# Mutational analysis of a minibinder against an anti-sigma-factor antagonist

The target is an anti-sigma-factor antagonist from Methanoregulaceae.

Target sequence: MDLPETTFTLTVAKHDTAAILSVKGRIDATTAGEFEGAINSHIGMGERQIILDLSGLAYISSGGLRVLLATAKKLHSNGDRFVLCGLSVEVQKVMNLAGFTTIFSIYATVSDALAAVSSPK

Starting binder sequence: SIRRYTIYHFFIWKGKVRRLIINAEIEGDKVTAIVRELDPNNKVLSTQTVKGKAVYDGDKIKFTLEVNIDGVLVPIELEVLN

Predicted structure:
């Protein structure tokens, strides 16, 4: 009997008008679609600020990065705020090389991201 | 006070990616969770209630749920923001 192997977990916590979506694990070609589906289940649910906490993210594929772009585009088209935080050195390196760092608002910690989205525009 | 979390947990078993939605309530060190498995169309395939014990570790709350998956009790280790 083989055993279930966890791929990733997405945890949703609410803080005032922001939703904090925390990722733990790996996002590869086989799970990028599930990642997108989980994020989309919370887009437009009354939260105008979405914080994606990537501090538990061990790996993200090019497909996972494309999900981040699609999410940002969808939220920004609605006037919603979408920010990232907690990128590991490895993930930040991948995003820098792909040219993604100019597209996203990226903060060191959840606390920094919360402070940023709590400010008036 | 009671802390409530929604957790999407994904795993591979027997070549298939499977999806759990876990609604956890944490009060002190006690965790009570409703665990639902969903198919790709978000149809509920199963529901079970499980309990766990929370450990506070800095800005995280960690717990393990023993979830029945295809007749096997599987320990699922979880962490959420405190």
């Amino acid at each position: 009997m083989d055993l279930p192997e966890t791929t990733f977990t997405l945890t949703v916590a609410k803080h005032d008008t922001a939703a904090i979506l925390s990722v733990k694990g790996r996002i590869d070609a086989t799970t990028a679609g599930e990642f997108e589906g989980a994020i989309n289940s919370h887009i437009g649910m009354g939260e105008r600020q979405i914080i994606l906490d990537l501090s538990g993210l061990a790996y993200i594929s090019s497909g996972g990065l494309r999900v981040l772009l699609a999410t940002a585009k969808k939220l920004h088209s609605n006037g919603d705020r979408f920010v990232l935080c907690g990128l590991s050195v490895e993930v930040q390196k991948v995003m820098n090389l792909a040219g993604f760092t100019t597209i996203f608002s990226i903060y060191a910690t959840v606390s920094d991201a919360l402070a940023a989205v709590s400010s008036p525009k | 006070s009671i802390r409530r979390y929604t957790i999407y947990h994904f795993f591979i078993w027997k070549g298939k990616v499977r999806r759990l939605i876990i609604n956890a309530e944490i009060e002190g060190d006690k965790v009570t969770a409703i665990v639902r498995e969903l198919d790709p169309n978000n149809k509920v395939l199963s529901t079970q209630t499980v309990k766990g014990k929370a450990v506070y570790d800095g800005d995280k709350i960690k717990f393990t749920l023993e979830v029945n998956i295809d007749g096997v009790l599987v320990p699922i280790e979880l962490e959420v923001l405190n």

All structures and outcomes described here are computational predictions, and none has been checked by experiment.

## 1. Y8F

Y8F removes a hydroxyl from the binder's first strand. Y8 pairs its backbone with target L10, rests against L10, A38 and H42, and hydrogen-bonds to H42. Predicted affinity is lower, and the starting sequence remains the working design. The phenylalanine keeps the backbone pairing but trades the side-chain contacts for one with target V12, suggesting that the hydroxyl helps position the ring.

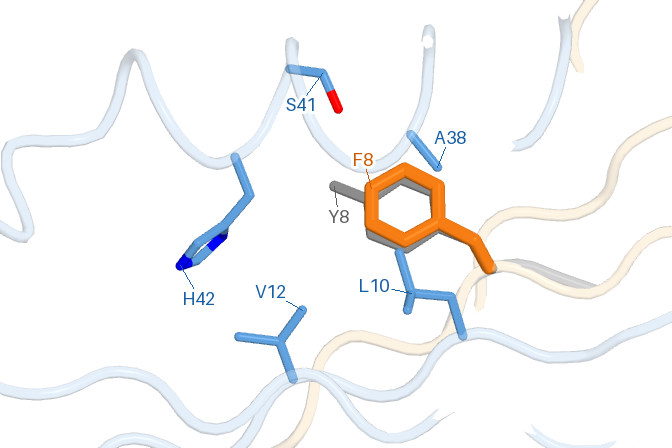
Y8F is shown with the old side chain in gray, the new one in orange, and target L10, V12, A38, S41 and H42 in blue. Here and below, any dashes link polar atoms that lie close in one sampled model; the text counts only contacts that most of the models share.

## 2. E79W

E79W replaces a glutamate in binder strand 7 that lies against target K24 and forms a salt bridge with it. The variant is probably inferior by the score and is set aside. W79 contacts target V110 instead, and a separate salt bridge from binder R19 to target E34 disappears. The new hydrophobic contact may not make up for the lost charge pairing.

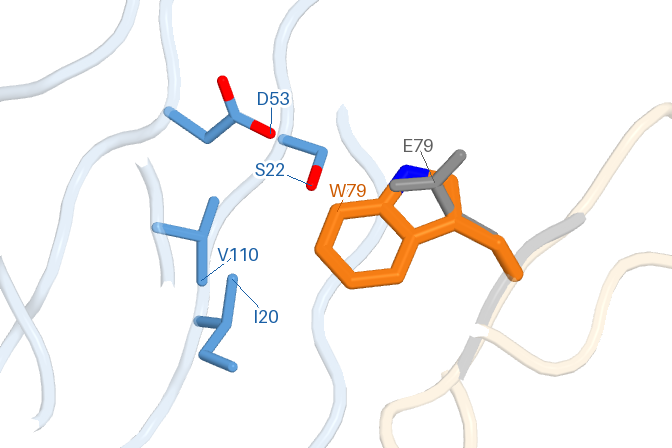
E79W is shown near target I20, S22, D53 and V110, with the old binder superimposed on the new pose.

## 3. W13Y

W13Y alters the end of binder strand 1, where W13 covers target D2, L3 and P4 and hydrogen-bonds to the D2 backbone. The mutation is predicted to diminish binding, so W13 stays. Tyrosine touches the same residues without making the hydrogen bond, and binder R19 loses its salt bridge to target E34. Either loss could contribute.

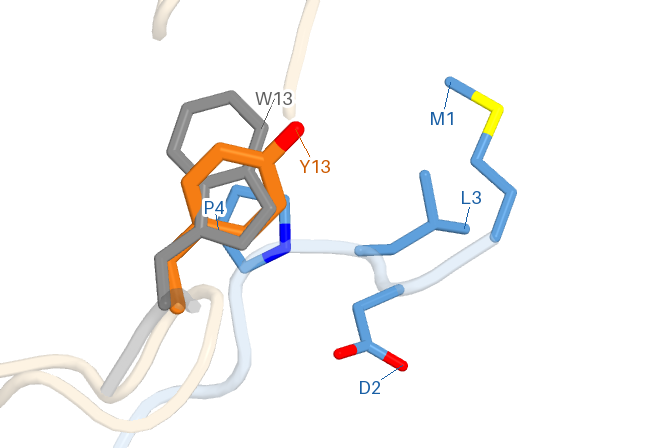
W13Y is shown beside target M1, D2, L3 and P4.

## 4. K14R/R18F

K14R/R18F changes a binder loop lysine that only grazes target D2 and a strand 2 arginine with no persistent target contact. The pair is superior by the score and becomes the working design. R14 remains at the fringe of D2, F18 does not engage the target, and binder H9 loses a hydrogen bond to target T6. These contacts do not explain the gain, which cannot be assigned to either mutation alone.

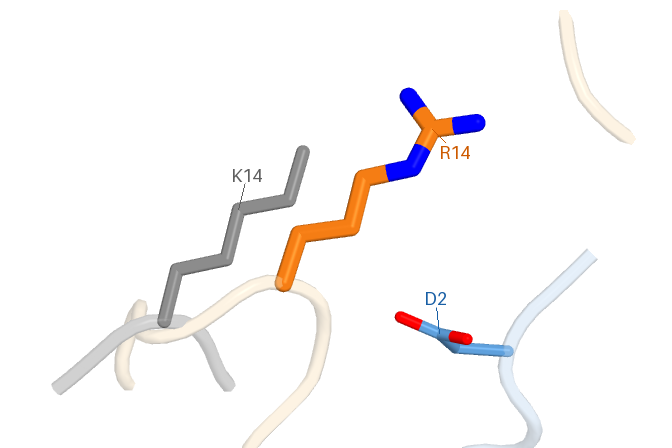
K14R is shown with target D2.

## 5. L81K

L81K puts a charge in binder strand 7, where leucine rests against target I20. Predicted affinity is lower than for the working design, and the leucine is retained. K81 finds no stable partner on the target. A charged, flexible side chain probably prefers solvent to the nonpolar surface of I20.

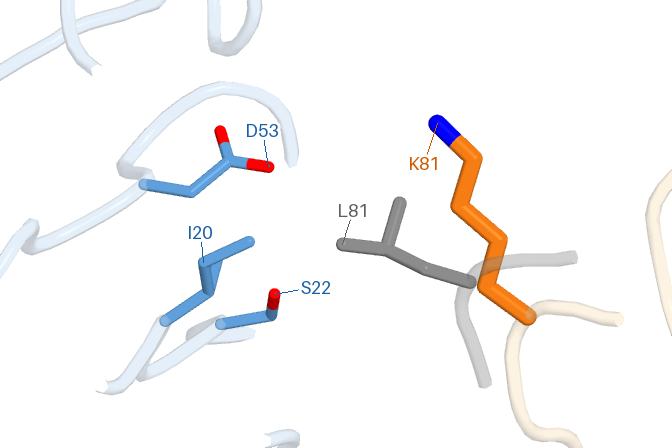
L81K is shown near target I20, S22 and D53.

## 6. Y8F

Y8F is now made in the K14R/R18F background, where binder Y8 pairs with the backbone of target L10 and contacts L10 and A38. The variant is far inferior by the score and is discarded. The ring shifts to target V12 and H42 and the backbone bond to L10 is lost, while binder L81 gains contact with target V110. Disrupted strand pairing may account for the size of the penalty. Y8 has no hydrogen bond to H42 in this background, so that bond alone cannot explain the preference for tyrosine.

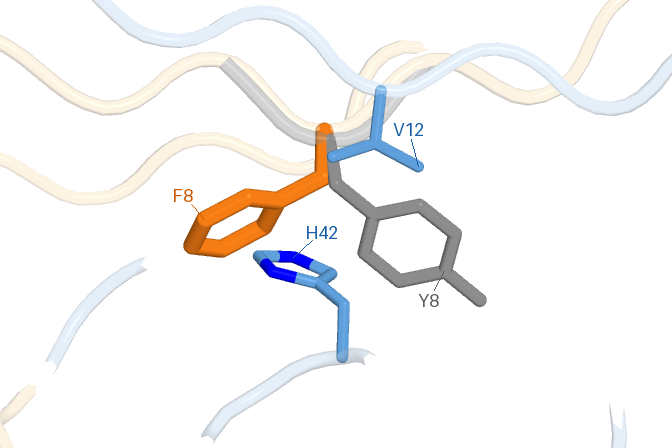
Y8F is shown with target V12 and H42, with the old binder overlaid on the new pose.

## 7. Y8K/I12E

Y8K/I12E introduces charges into binder strand 1. Y8 lies against target L10 and A38, while I12 touches target T7 and pairs with the E5 backbone. Together the mutations are predicted to diminish binding, and neither is kept. Both positions preserve their backbone bonds. K8 retains contact with A38 and hydrogen-bonds to target S41 but no longer packs against L10, and E12 leaves T7 and sits near the like-charged E5. Lost packing and repulsion are both plausible causes, and this variant does not separate them.

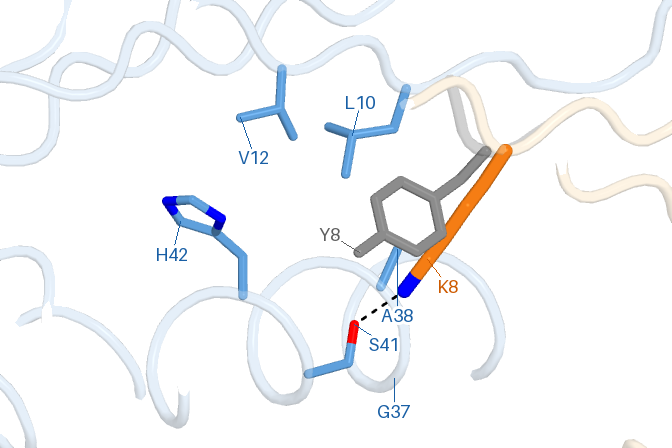
Y8K is shown among target L10, V12, G37, A38, S41 and H42.

## 8. I7V/V80I

I7V/V80I shortens a binder strand 1 residue that lightly brushes target T9, L10 and T11, and enlarges a strand 7 residue that rests on T11. Predicted affinity is much lower, leaving the working design unchanged. Both new residues keep the same partners. Elsewhere, binder E79 loses its packing against target K24, and binder H9 regains its hydrogen bond to target T6. These modest changes do not readily explain so large a penalty.

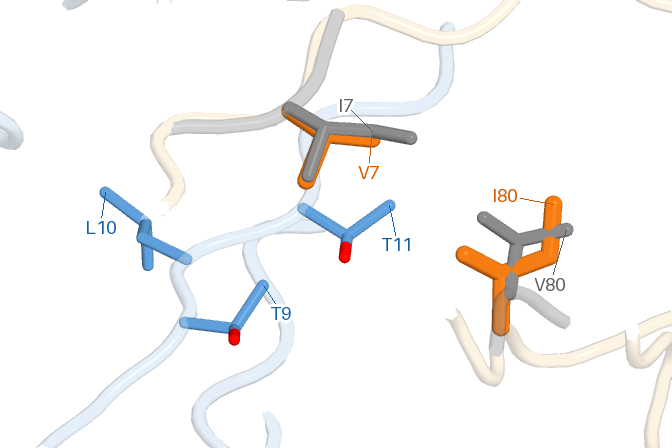
I7V/V80I is shown with target T9, L10 and T11.

## 9. V72E

V72E places an acid in binder strand 7, at a valine that has no lasting target contact in the working design. The mutation is predicted to boost binding and is carried forward. E72 makes no lasting contact either, so the interface offers no direct explanation. An effect on the binder's own surface or overall charge is possible.

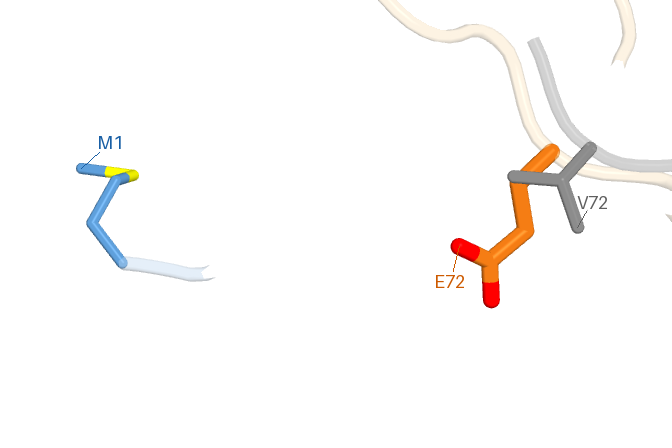
V72E is shown with target M1.

## 10. F10K

F10K replaces an aromatic residue in binder strand 1. F10 makes backbone hydrogen bonds with target T7 and F8, and its ring lies against target F8 and E34. Predicted affinity is higher, and K10 joins the working design. The backbone bonds persist, and although packing against target F8 is lost, the lysine forms a salt bridge with E34 and a hydrogen bond to the backbone of target T30. Binder I76 also gains contact with target P4. Lysine probably suits this site because its aliphatic stem can lie along E34 while its amino group satisfies polar partners that a phenyl ring cannot.

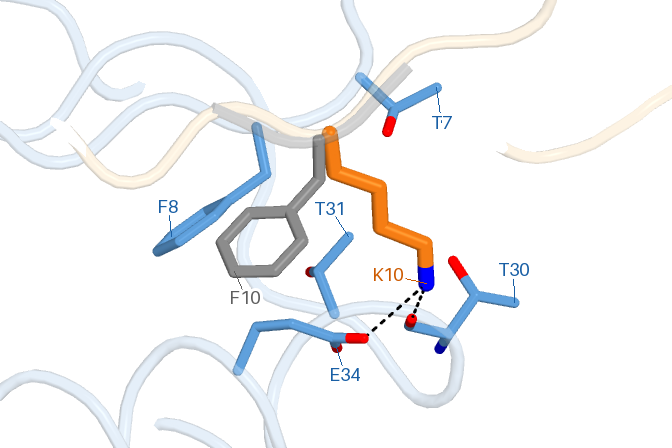
F10K is shown with target T7, F8, T30, T31 and E34.

## 11. K60E

K60E reverses a charge in binder strand 6, where K60 makes only glancing contact with target D53 and S55. Predicted affinity is essentially unchanged, and the mutation is not adopted. E60 forms a salt bridge with target K24. That lysine already pairs with binder E79 in the working design, so another acidic partner may add little.

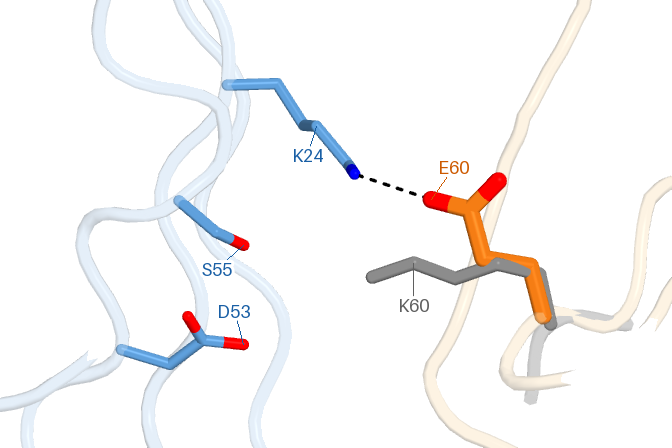
K60E is shown near target K24, D53 and S55.

## 12. Y5E/E79R

Y5E/E79R changes the binder strand 1 tyrosine that rests on target A13 and the strand 7 glutamate that pairs with target K24. By the score this variant is far inferior, and it is dropped. The binder can no longer be placed reliably on the target, so no new contacts can be described. Arginine could repel K24 and glutamate could forfeit the packing on A13, but their separate effects are unknown.

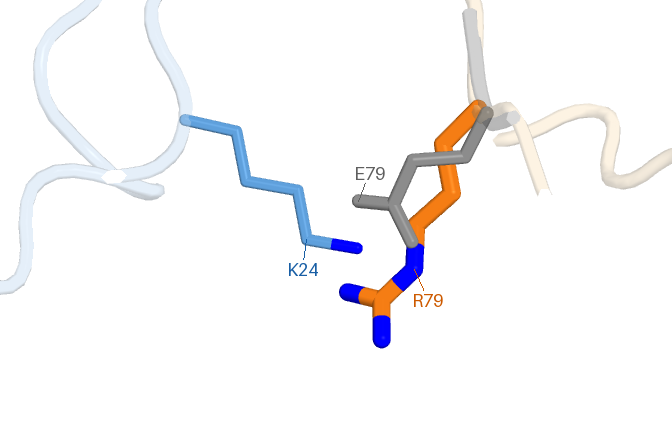
E79R is shown with target K24.

## 13. F11A

F11A removes a ring in binder strand 1 that sits against target P4. The variant is comparable by the score, and the working design keeps F11. A11 only skims target P4 through T7. Binder W13 loses its bond to the target D2 backbone, binder R14 loses a salt bridge it now makes with D2, and binder I76 leaves P4, while binder R19 gains packing against target E34. The ring appears dispensable, although the contacts do not show why these losses cost so little.

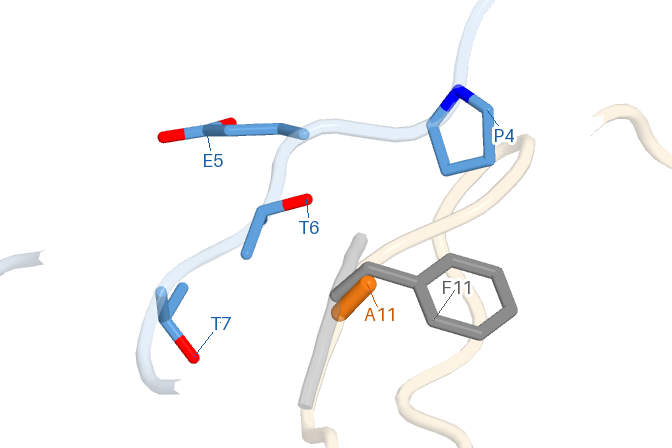
F11A is shown beside target P4, E5, T6 and T7.

## 14. T6F/W13K

T6F/W13K alters both ends of the paired stretch of binder strand 1. Binder T6 makes a backbone bond with target V12, while W13 covers target D2, L3 and P4 and hydrogen-bonds to both the backbone and side chain of D2. The combination is predicted to diminish binding and is not retained. F6 adds packing against target V12 and H42, and binder Y8 moves from target L10 and H42 toward target F8 and E34. K13 still touches D2 and bonds to its backbone but gives up L3 and P4. Displacement of Y8, reduced coverage of the target's N-terminus, or both may be responsible.

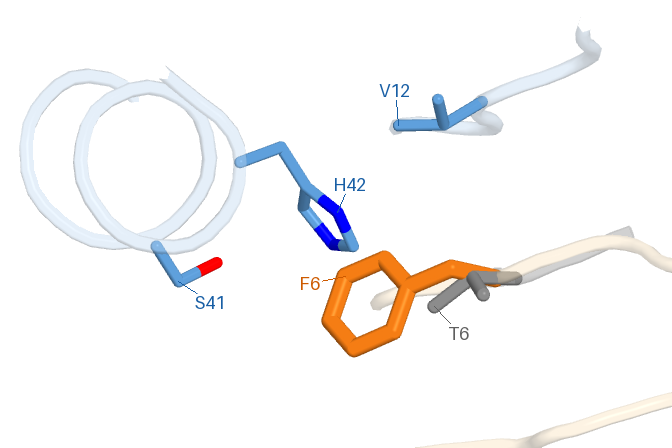
T6F is shown with target V12, S41 and H42.

## 15. V74F

V74F enlarges a binder strand 7 residue that touches target P4. Predicted affinity is lower, so valine stays. F74 still contacts P4, but binder I76 no longer does, and binder H9 gains a hydrogen bond to target T6. The ring may disturb the way neighboring side chains share the small proline surface.

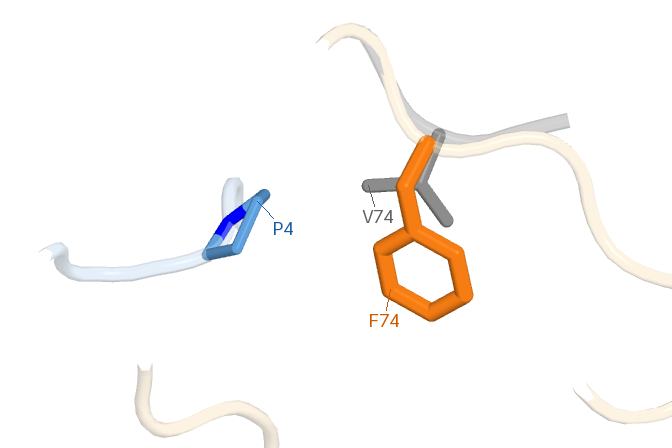
V74F is shown against target P4.

## 16. W13Y

W13Y is repeated in the current working design, where binder W13 lies over target D2, L3 and P4 and hydrogen-bonds to the backbone and side chain of D2. Predicted affinity is about the same, and W13 is kept. Tyrosine again preserves the packing and loses the hydrogen bonding. Unlike in variant 3, the salt bridge from binder R19 to target E34 survives, which may explain the difference. Aromatic coverage appears sufficient in this background.

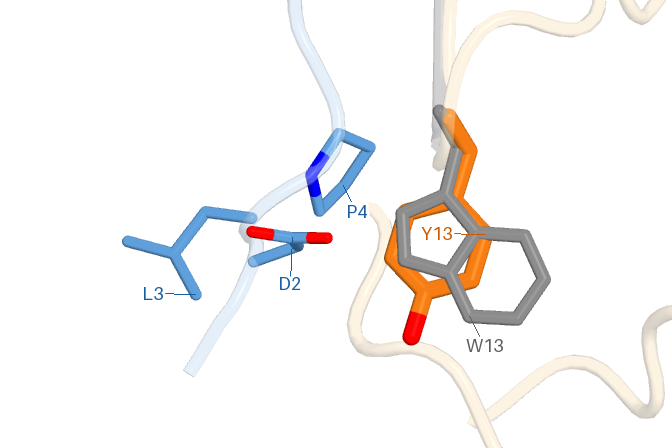
W13Y is shown with target D2, L3 and P4.

## 17. Y8F/V74E

Y8F/V74E changes binder Y8, which here contacts target L10, A38 and H42 and hydrogen-bonds to H42, along with binder V74, which touches target P4. The variant is inferior by the score and is not carried forward. The phenylalanine keeps its backbone bond to L10 but turns toward target F8 and E34, while E74 stays on P4. Binder Y5 gains contact with target T11, but binder R14 loses its salt bridge to target D2, and binder I76 and E79 lose packing on target P4 and K24, respectively. The ring's relocation echoes the other Y8F variants, although V74E may share in the penalty.

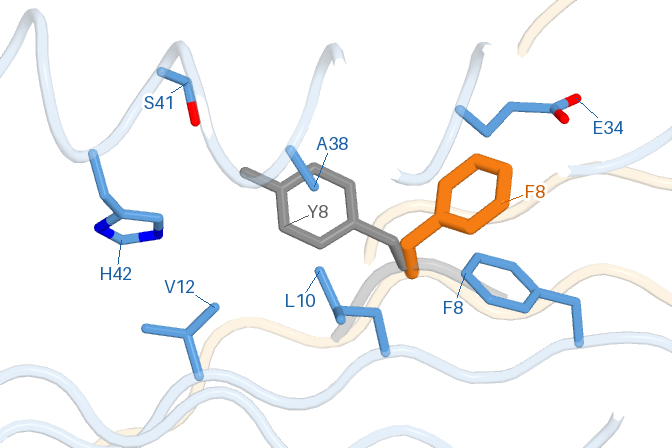
Y8F is shown among target F8, L10, V12, E34, A38, S41 and H42.

## Final design and target preferences

The best design carries F10K/K14R/R18F/V72E, from variants 4, 9 and 10. It is far superior to the starting binder by the score, and its interface is predicted with confidence.

Final binder sequence: SIRRYTIYHKFIWRGKVFRLIINAEIEGDKVTAIVRELDPNNKVLSTQTVKGKAVYDGDKIKFTLEVNIDGELVPIELEVLN

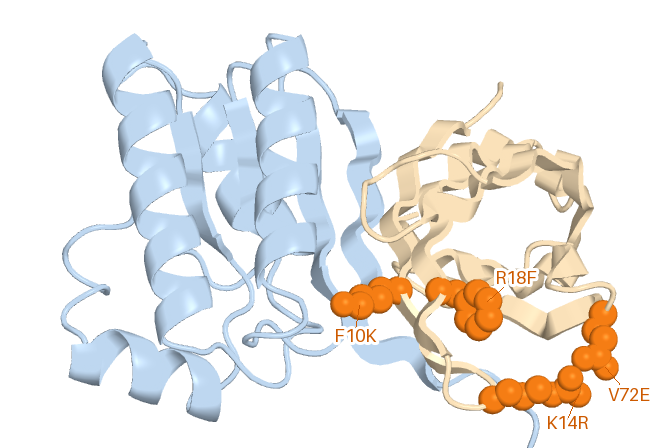
The final complex is shown with the target in pale blue, the binder in pale orange, and the side chains that differ from the start as orange spheres.

The predictions favor a binder whose first strand pairs with the target strand from E5 to V12, through the backbones of binder positions 6, 8, 10 and 12. Along this strand they favor tyrosine at position 8, against target L10, A38 and H42, and lysine at position 10, where it reaches target T30 and joins binder R19 in pairing with target E34. Position 13 suits an aromatic ring over target D2 to P4, with tryptophan the safer choice across backgrounds, whereas position 11 tolerates alanine. On binder strand 7, the favored residues are a compact valine at 74 beside target P4, a hydrophobic residue at 81 against target I20, and probably an acid at 79 opposite target K24. Binder R14, F18 and E72 belong to the favored sequence, although contacts do not account for the gains that came with them.

The predictions disfavor phenylalanine at binder position 8, a bulky ring at 74 and lysine at 81. Evidence from paired mutations, which is less certain, also argues against placing like charges near target E5 or K24, crowding binder Y8 from position 6, and changing the sizes of binder I7 and V80 together.